The target is thioredoxin from Alphaproteobacteria, a small protein that exchanges disulfide bonds through a pair of cysteines.

Target sequence: MGAGFVRICTDANFERDVLGSSRPVLVAFGTSWCGPCRLLGPGLRALAATEKERLMVAKLDVDANPATAERYEVETFPVCILFSDGKEIERLDGYMPLRKIETLLAPHLAAA

Starting binder, a 94-residue minibinder: NLFTFEEVREIKEELARKYRETGELSEEFLKEILRRFGPFLLRGDADDPEDRRIAKYAWDQLEEVLDEVGIEDKEDYYEQLMDFLAEENPDFKR

The predicted pose of the binder on its target:
């Protein structure tokens, strides 16, 4: 189910693709004008590729998708939220390098 | 203002031309890139849709310059850029 690339999440597909996912989904909330959000791009792409069997990685533009951002009280960005079984189970506030993201997610990912 | 997008495009073209003519990717040239784009990138902090569009455009143009000059470790360069922007504007959030 993980596609090996960063998927686009929107208000329209969030219920189906994130909350309805059979695998954990890391959703990066941000904007294209936000510098720290741009910094996350390379790391998120690498994470999606390396963890494609255990994790789906998506991004959501908060300007274009205000309903979902509001629902999860995303007031600053970037914010990465890990969803599993339709529930938020981890929240990573602000930019952090890929290795730190991997460390914080590891307890939530089942061994293949 | 009406000519801000053109200013950003001209900065990108000048920096790209300078690299093509010299082939030099010095620390001073990298700092020049940061200094030239910084004011436009900082517009992303404004609560104004036009400023945010300018910031998005500036990020897009900066990435084109970095691709042309062959920056392989964009994460490291972007960390330096964020530090620079924070020093120039204390209200800027990293």

The site on the target includes helical residues G35, P36, R38, L39, P42, G43, A46 and L98, and loop residues such as S32, W33, C34, Y95 and P97. All structures and binding effects here, however plausible, are computed predictions and have not been measured.

Every change is made in the binder. Each variant is compared with the parent, the best design so far, beginning with the starting binder, which has no reliable placement on the target.

Problem: K56Q and D60N remove charges from the binder's helix 3, while E75D and M82S shorten side chains in helix 4. None of the old residues has dependable contacts. How does the variant compare?

Solution: It is inferior by the score, and the parent stays. The variant has no reliable placement either, so contacts cannot explain the difference.

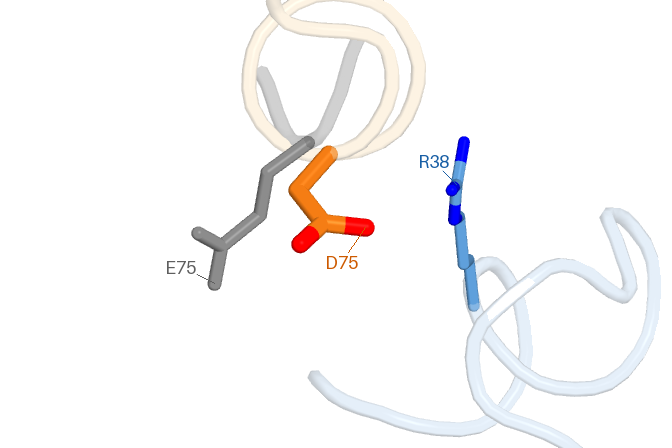
E75D near target R38, with the old binder laid onto the new pose; the old side chain is gray, the new one orange and target residues blue. Throughout, dashed lines are the polar contacts of just the one model drawn; the text goes by what most predictions agree on, which may be fewer bonds.

Problem: W59Y puts a smaller aromatic ring in helix 3, where the tryptophan has no established contacts. What follows?

Solution: A weaker binder is expected, and the change is dropped. The pose remains uncertain, leaving no structural explanation.

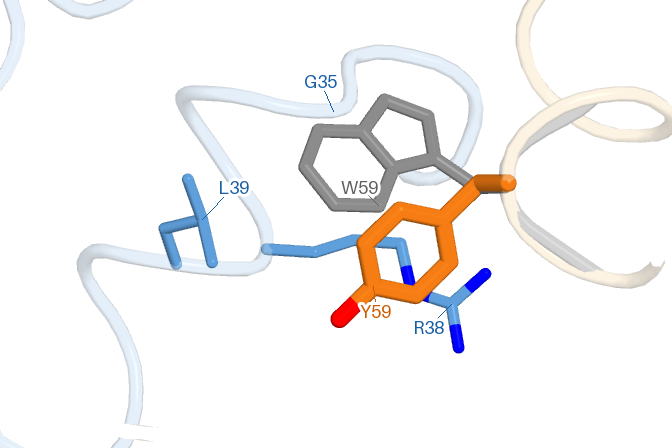
W59Y with target G35, R38 and L39, the old binder laid onto the new pose.

Problem: K56, also without established contacts, is long and positively charged. What does K56S do?

Solution: The variant is superior by the score and becomes the parent. A credible pose appears: S56 hydrogen-bonds to target S32 and rests against S32 and W33, while its backbone bonds to target R38. A small polar side chain probably lets helix 3 come close to this loop.

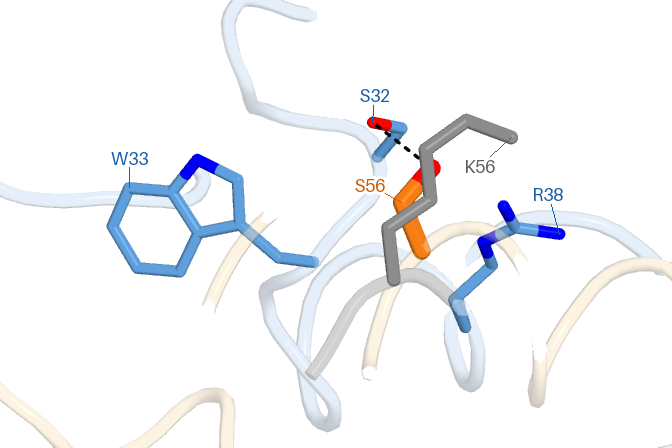
K56S with target S32, W33 and R38.

Problem: L41, in helix 2, has no lasting contact with the target. How does the bulkier L41F fare?

Solution: It is expected to be a weaker binder and is set aside. F41 finds no steady partner either. Binder K74 moves away from the like charge of target R45, which ought to help, so the contacts leave the decline unexplained.

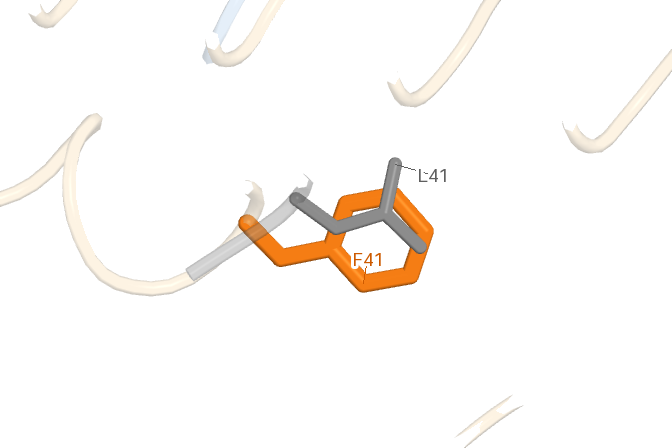
L41F, with no target residue near enough to draw.

Problem: A55, in helix 3, only grazes target W33. What happens with A55N?

Solution: The variant is far inferior by the score, and the parent stands. No convincing pose remains. Asparagine favors helices much less than alanine does and may unsettle the turn that holds binder S56.

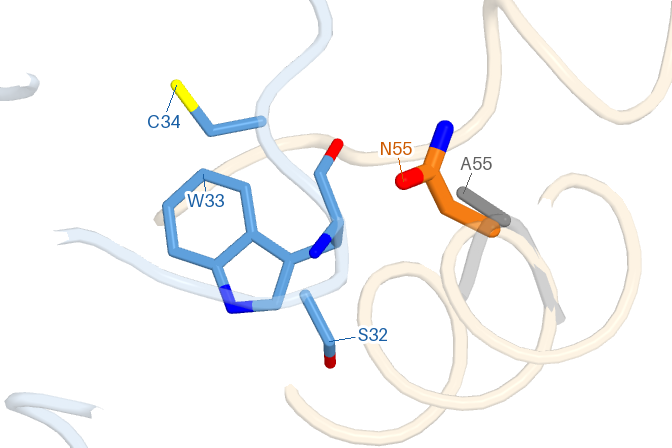
A55N laid onto the parent's pose, beside target S32, W33 and C34.

Problem: S56 hydrogen-bonds to target S32, lies against S32 and W33, and bonds through its backbone to R38. What is the effect of S56N, another polar residue?

Solution: A much weaker binder is expected, so serine stays. The placement becomes unreliable. Asparagine can form hydrogen bonds too, but like the original lysine it may be too large for this spot.

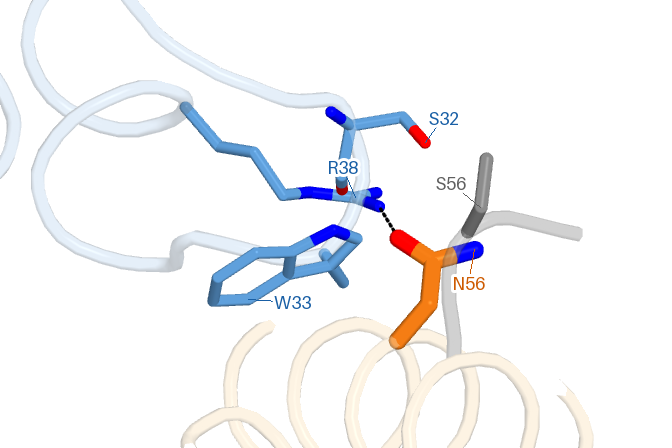
S56N with target S32, W33 and R38.

Problem: W59 now lies against target G35 and R38, while binder L41 has no steady partner. How do L41F and W59Y do together?

Solution: By the score the pair is inferior, and neither is kept. Y59 retains both contacts and adds target W33, F41 stays unengaged, and binder M82 loses target L39. That lost hydrophobic contact may outweigh the gain.

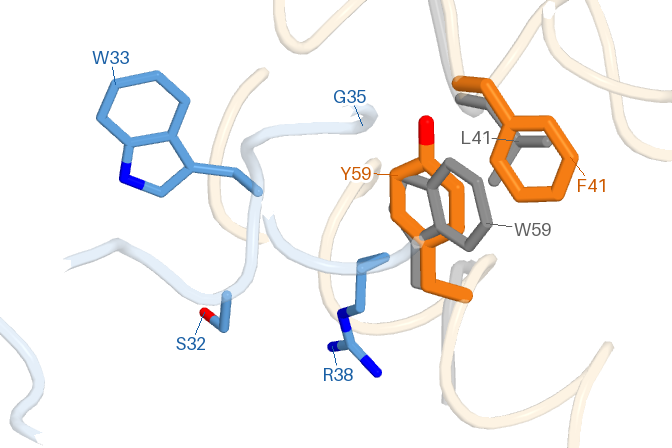
W59Y and L41F with target S32, W33, G35 and R38.

Problem: Neither L41 nor L81, in helix 4, touches the target consistently. What comes of combining L41F with L81M?

Solution: This variant is expected to be a stronger binder, and both changes enter the parent. Neither new residue makes steady contact. Elsewhere, binder M82 gains target Y95 and binder F92 gains target G35, while binder Y78 leaves target R38 and binder K74 moves away from target R45. Since L41F alone was inferior, L81M makes the difference here, perhaps by adjusting how the helices pack.

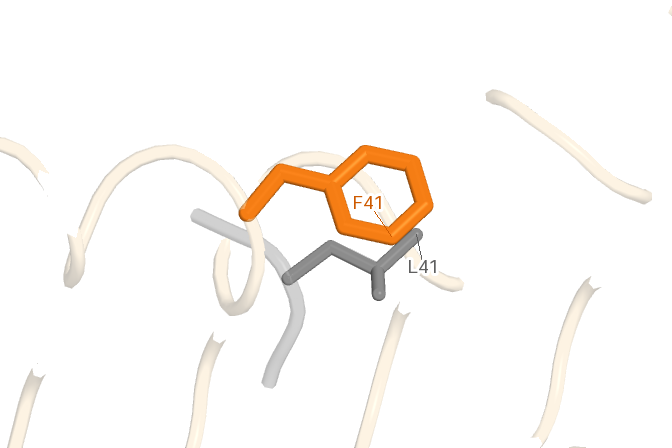
L41F, with no target residue within drawing range.

Problem: In this parent, W59 covers target G35, R38 and L39. How does W59Y alone compare?

Solution: It is far inferior by the score and is discarded. The binder no longer settles in a dependable pose. In this setting the smaller ring may be unable to replace tryptophan's broad surface.

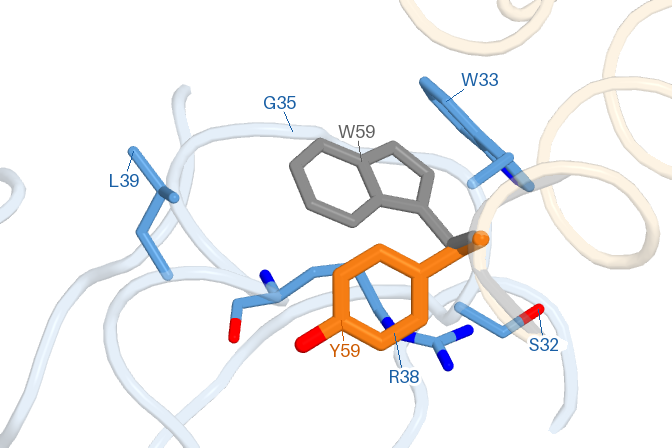
W59Y laid onto the parent's pose, with target W33, G35, R38 and L39.

Problem: S56 sits against target S32 and W33, hydrogen-bonding to S32, and the binder's loop residue F92 touches target G35 and L39. What do S56Y and F92V produce?

Solution: The expectation is a much weaker binder, so the parent is retained. The pose is now uncertain. Tyrosine probably crowds position 56, and valine offers less hydrophobic surface at 92, but their effects cannot be separated.

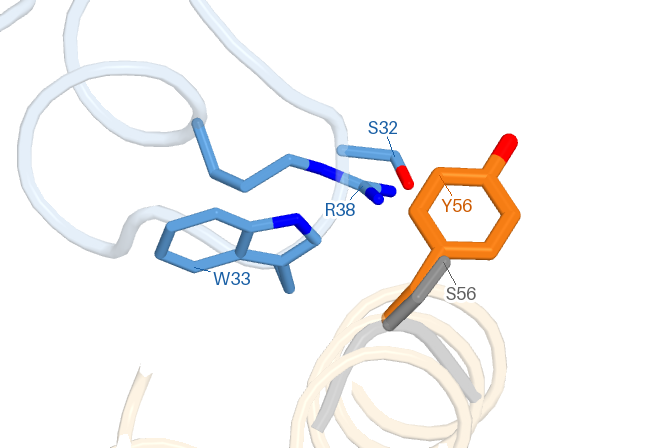
S56Y laid onto the parent's pose, with target S32, W33 and R38.

Problem: E75 touches target G43 and hydrogen-bonds to the backbone of target L98. How does the nonpolar E75V compare?

Solution: It is superior by the score and is carried forward. V75 nestles against target P42 and L98, and binder E79 takes over the backbone bond. Binder M81 gains target L39 and binder F92 gains target P36, though binder A55 loses target W33. Valine likely suits this greasy patch better than a charge does.

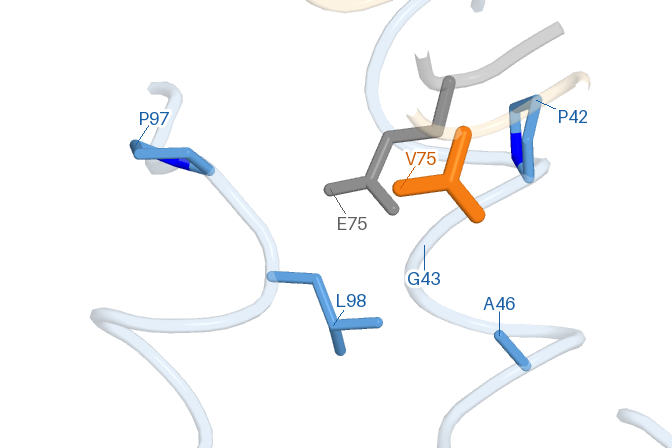
E75V with target P42, G43, A46, P97 and L98.

Problem: The binder's loop residue G44 just brushes target W33, while E79 rests on target P97 and bonds to the L98 backbone. What is the result of G44D with E79L?

Solution: The variant is expected to bind far more weakly and is not kept. It has no trustworthy pose. Leucine's side chain cannot hydrogen-bond, and aspartate may restrict a loop that needs glycine's flexibility; either could be responsible.

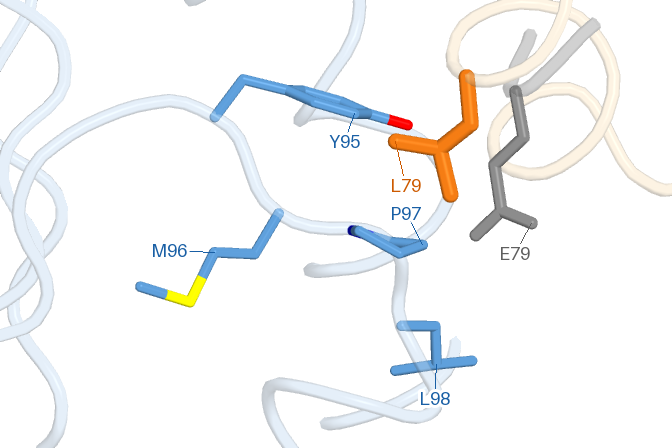
E79L laid onto the parent's pose, with target Y95, M96, P97 and L98.

Problem: M82 contacts target L39 and Y95, and the binder's loop residue I71 has no regular partner. How do I71V and M82Y fare?

Solution: Together they are superior by the score and form the new parent. Y82 keeps both contacts and reaches target P36, while V71 stays out of the interface. Aromatic rings pack well against proline, which may explain the gain, though neither change is tested alone.

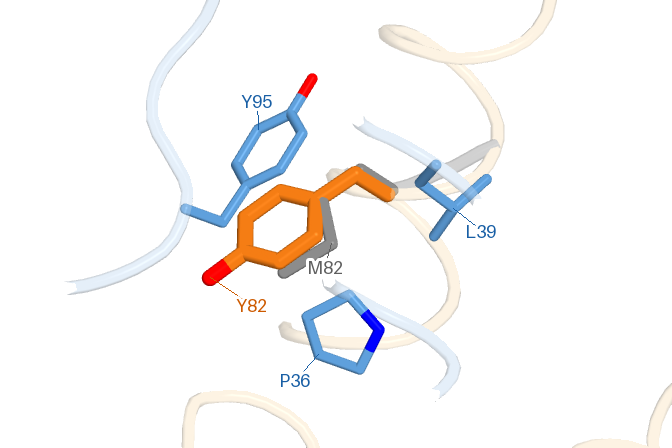
M82Y with target P36, L39 and Y95.

Problem: L2, near the binder's N-terminus, makes no steady target contact. What does L2V do?

Solution: A weaker binder is expected, and leucine remains. V2 is equally unengaged, so the contacts offer no reason.

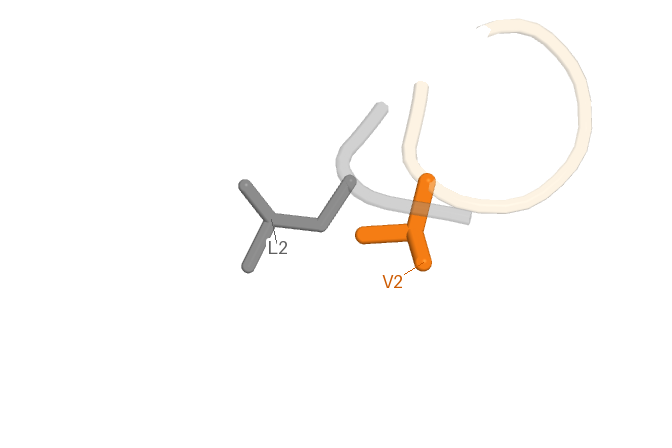
L2V, with no target residue close enough to show.

Problem: T4 has no steady partner, A55 skims target W33, W59 covers target G35, R38 and L39, and K74 touches target P42 near the like-charged R45. What is the outcome of T4S, A55K, W59Y and K74I together?

Solution: The variant is expected to be a stronger binder, and all four changes are kept. I74 holds P42 without the charge repulsion, Y59 trades L39 for W33, K55 only skims W33, and S4 remains unengaged. Binder F41 now meets target G35 and L39, and binder V75 adds target G43. Relief of the repulsion may help, and F41 may cover for the smaller ring at 59, but no single change can be credited.

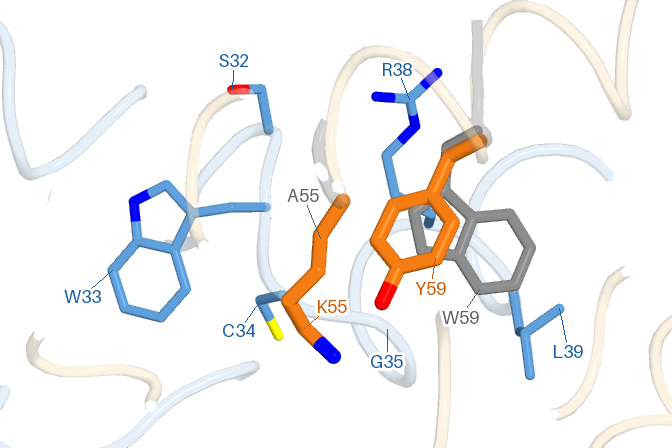
W59Y and A55K with target S32, W33, G35, R38 and L39.

Problem: Y59 lies against target W33, G35 and R38, and binder E63 forms a salt bridge with that arginine. What follows from Y59E with E63Q?

Solution: The score rates this variant far inferior, and the parent is unchanged. No reliable pose is found. Moving the negative charge to position 59 sacrifices both an aromatic ring and an existing salt bridge, and either loss may matter.

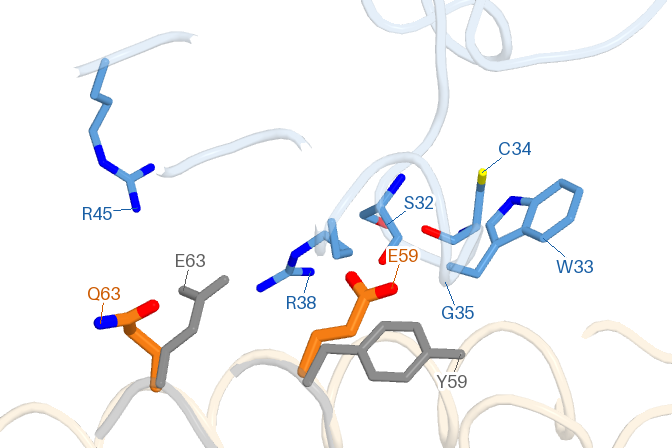
Y59E and E63Q laid onto the parent's pose, with target W33, G35, R38 and R45.

Problem: F41 presses against target G35 and L39. How does F41E compare?

Solution: It is expected to be a far weaker binder, so phenylalanine stays. E41 only brushes G35, and binder Y59 shifts from target W33 to L39. A carboxylate is probably a poor partner for this nonpolar surface.

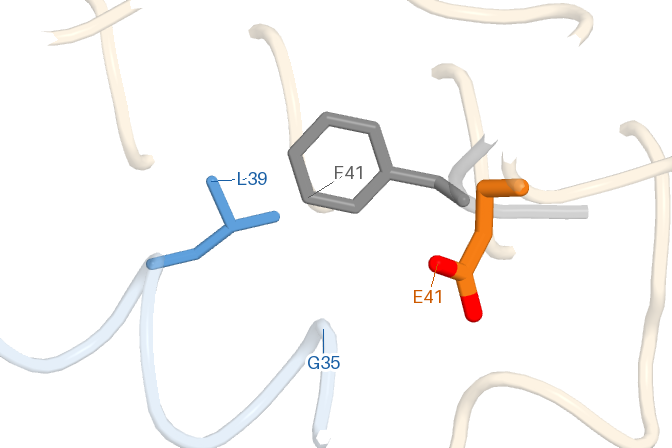
F41E with target G35 and L39.

Problem: The binder's A46, in a loop, lightly touches target W33. What happens with A46R?

Solution: By the score it is far inferior, and alanine is retained. The pose becomes doubtful. A long, charged side chain may crowd W33 or disturb the loop, though so light a contact gives little evidence.

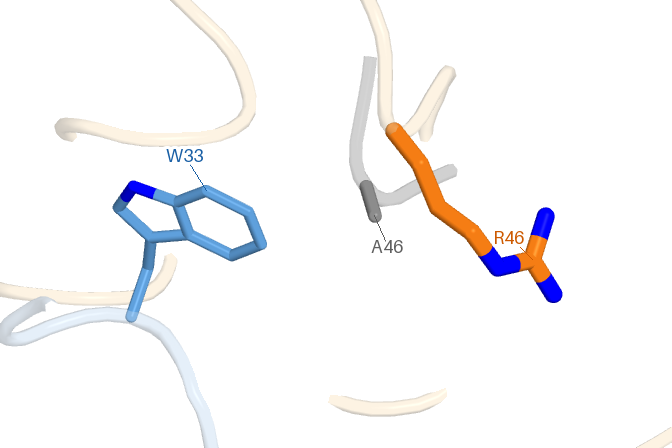
Binder A46R laid onto the parent's pose, beside target W33.

Problem: V75 fits against target P42, G43 and L98. What does V75K do?

Solution: A much weaker binder is expected, and the parent stands. No dependable placement remains. Lysine probably brings too much length and charge to a patch where valine also outdid glutamate.

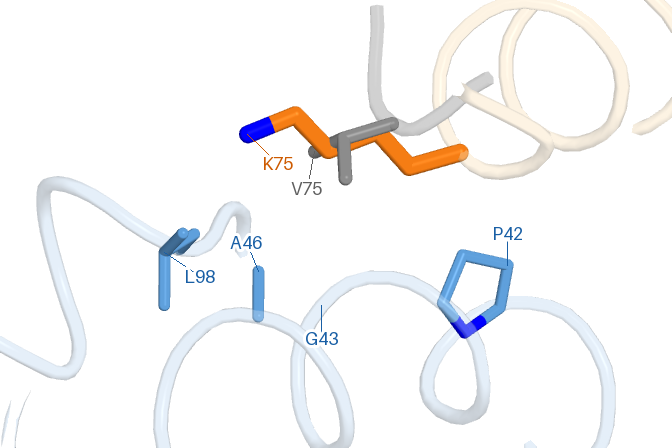
V75K laid onto the parent's pose, with target P42, G43, A46 and L98.

The best design carries the changes T4S, L41F, A55K, K56S, W59Y, I71V, K74I, E75V, L81M and M82Y. It is far superior to the start by the score, and its modelled interface is well defined.

Final sequence: NLFSFEEVREIKEELARKYRETGELSEEFLKEILRRFGPFFLRGDADDPEDRRIKSYAYDQLEEVLDEVGVEDIVDYYEQMYDFLAEENPDFKR

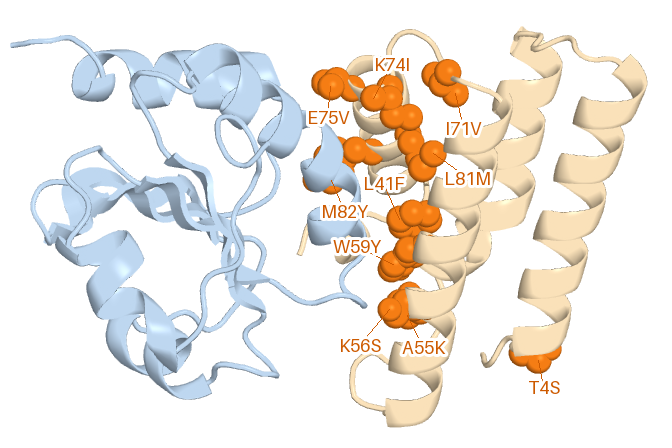
The final complex, with the target pale blue, the binder pale orange and side chains that differ from the start as orange spheres.

The predictions favor a binder whose helix 3 lies close to target S32 and W33. This calls for a small hydrogen-bonding residue at binder position 56, where serine outperforms lysine and asparagine. Binder R52 also leans on W33, and an aromatic ring at 59 covers target G35 and R38, with tyrosine favored only alongside other changes. Acidic binder residues D60 and E63 pair with target R38.

Much of the remaining interface is hydrophobic. Binder F41, Y78, M81, Y82 and F92 surround target L39, with Y82 also reaching target Y95 and F92 reaching target G35 and P36. Nonpolar binder residues I74 and V75 cover target P42, and V75 extends to target L98, whose backbone hydrogen-bonds to binder E79.

The predictions disfavor bulk at binder position 56, charge at 75, glutamate at 41, arginine at 46 and asparagine at 55. They also suggest, less directly, keeping the polar contacts of binder E63 and E79 and avoiding a positive charge at 74, near target R45.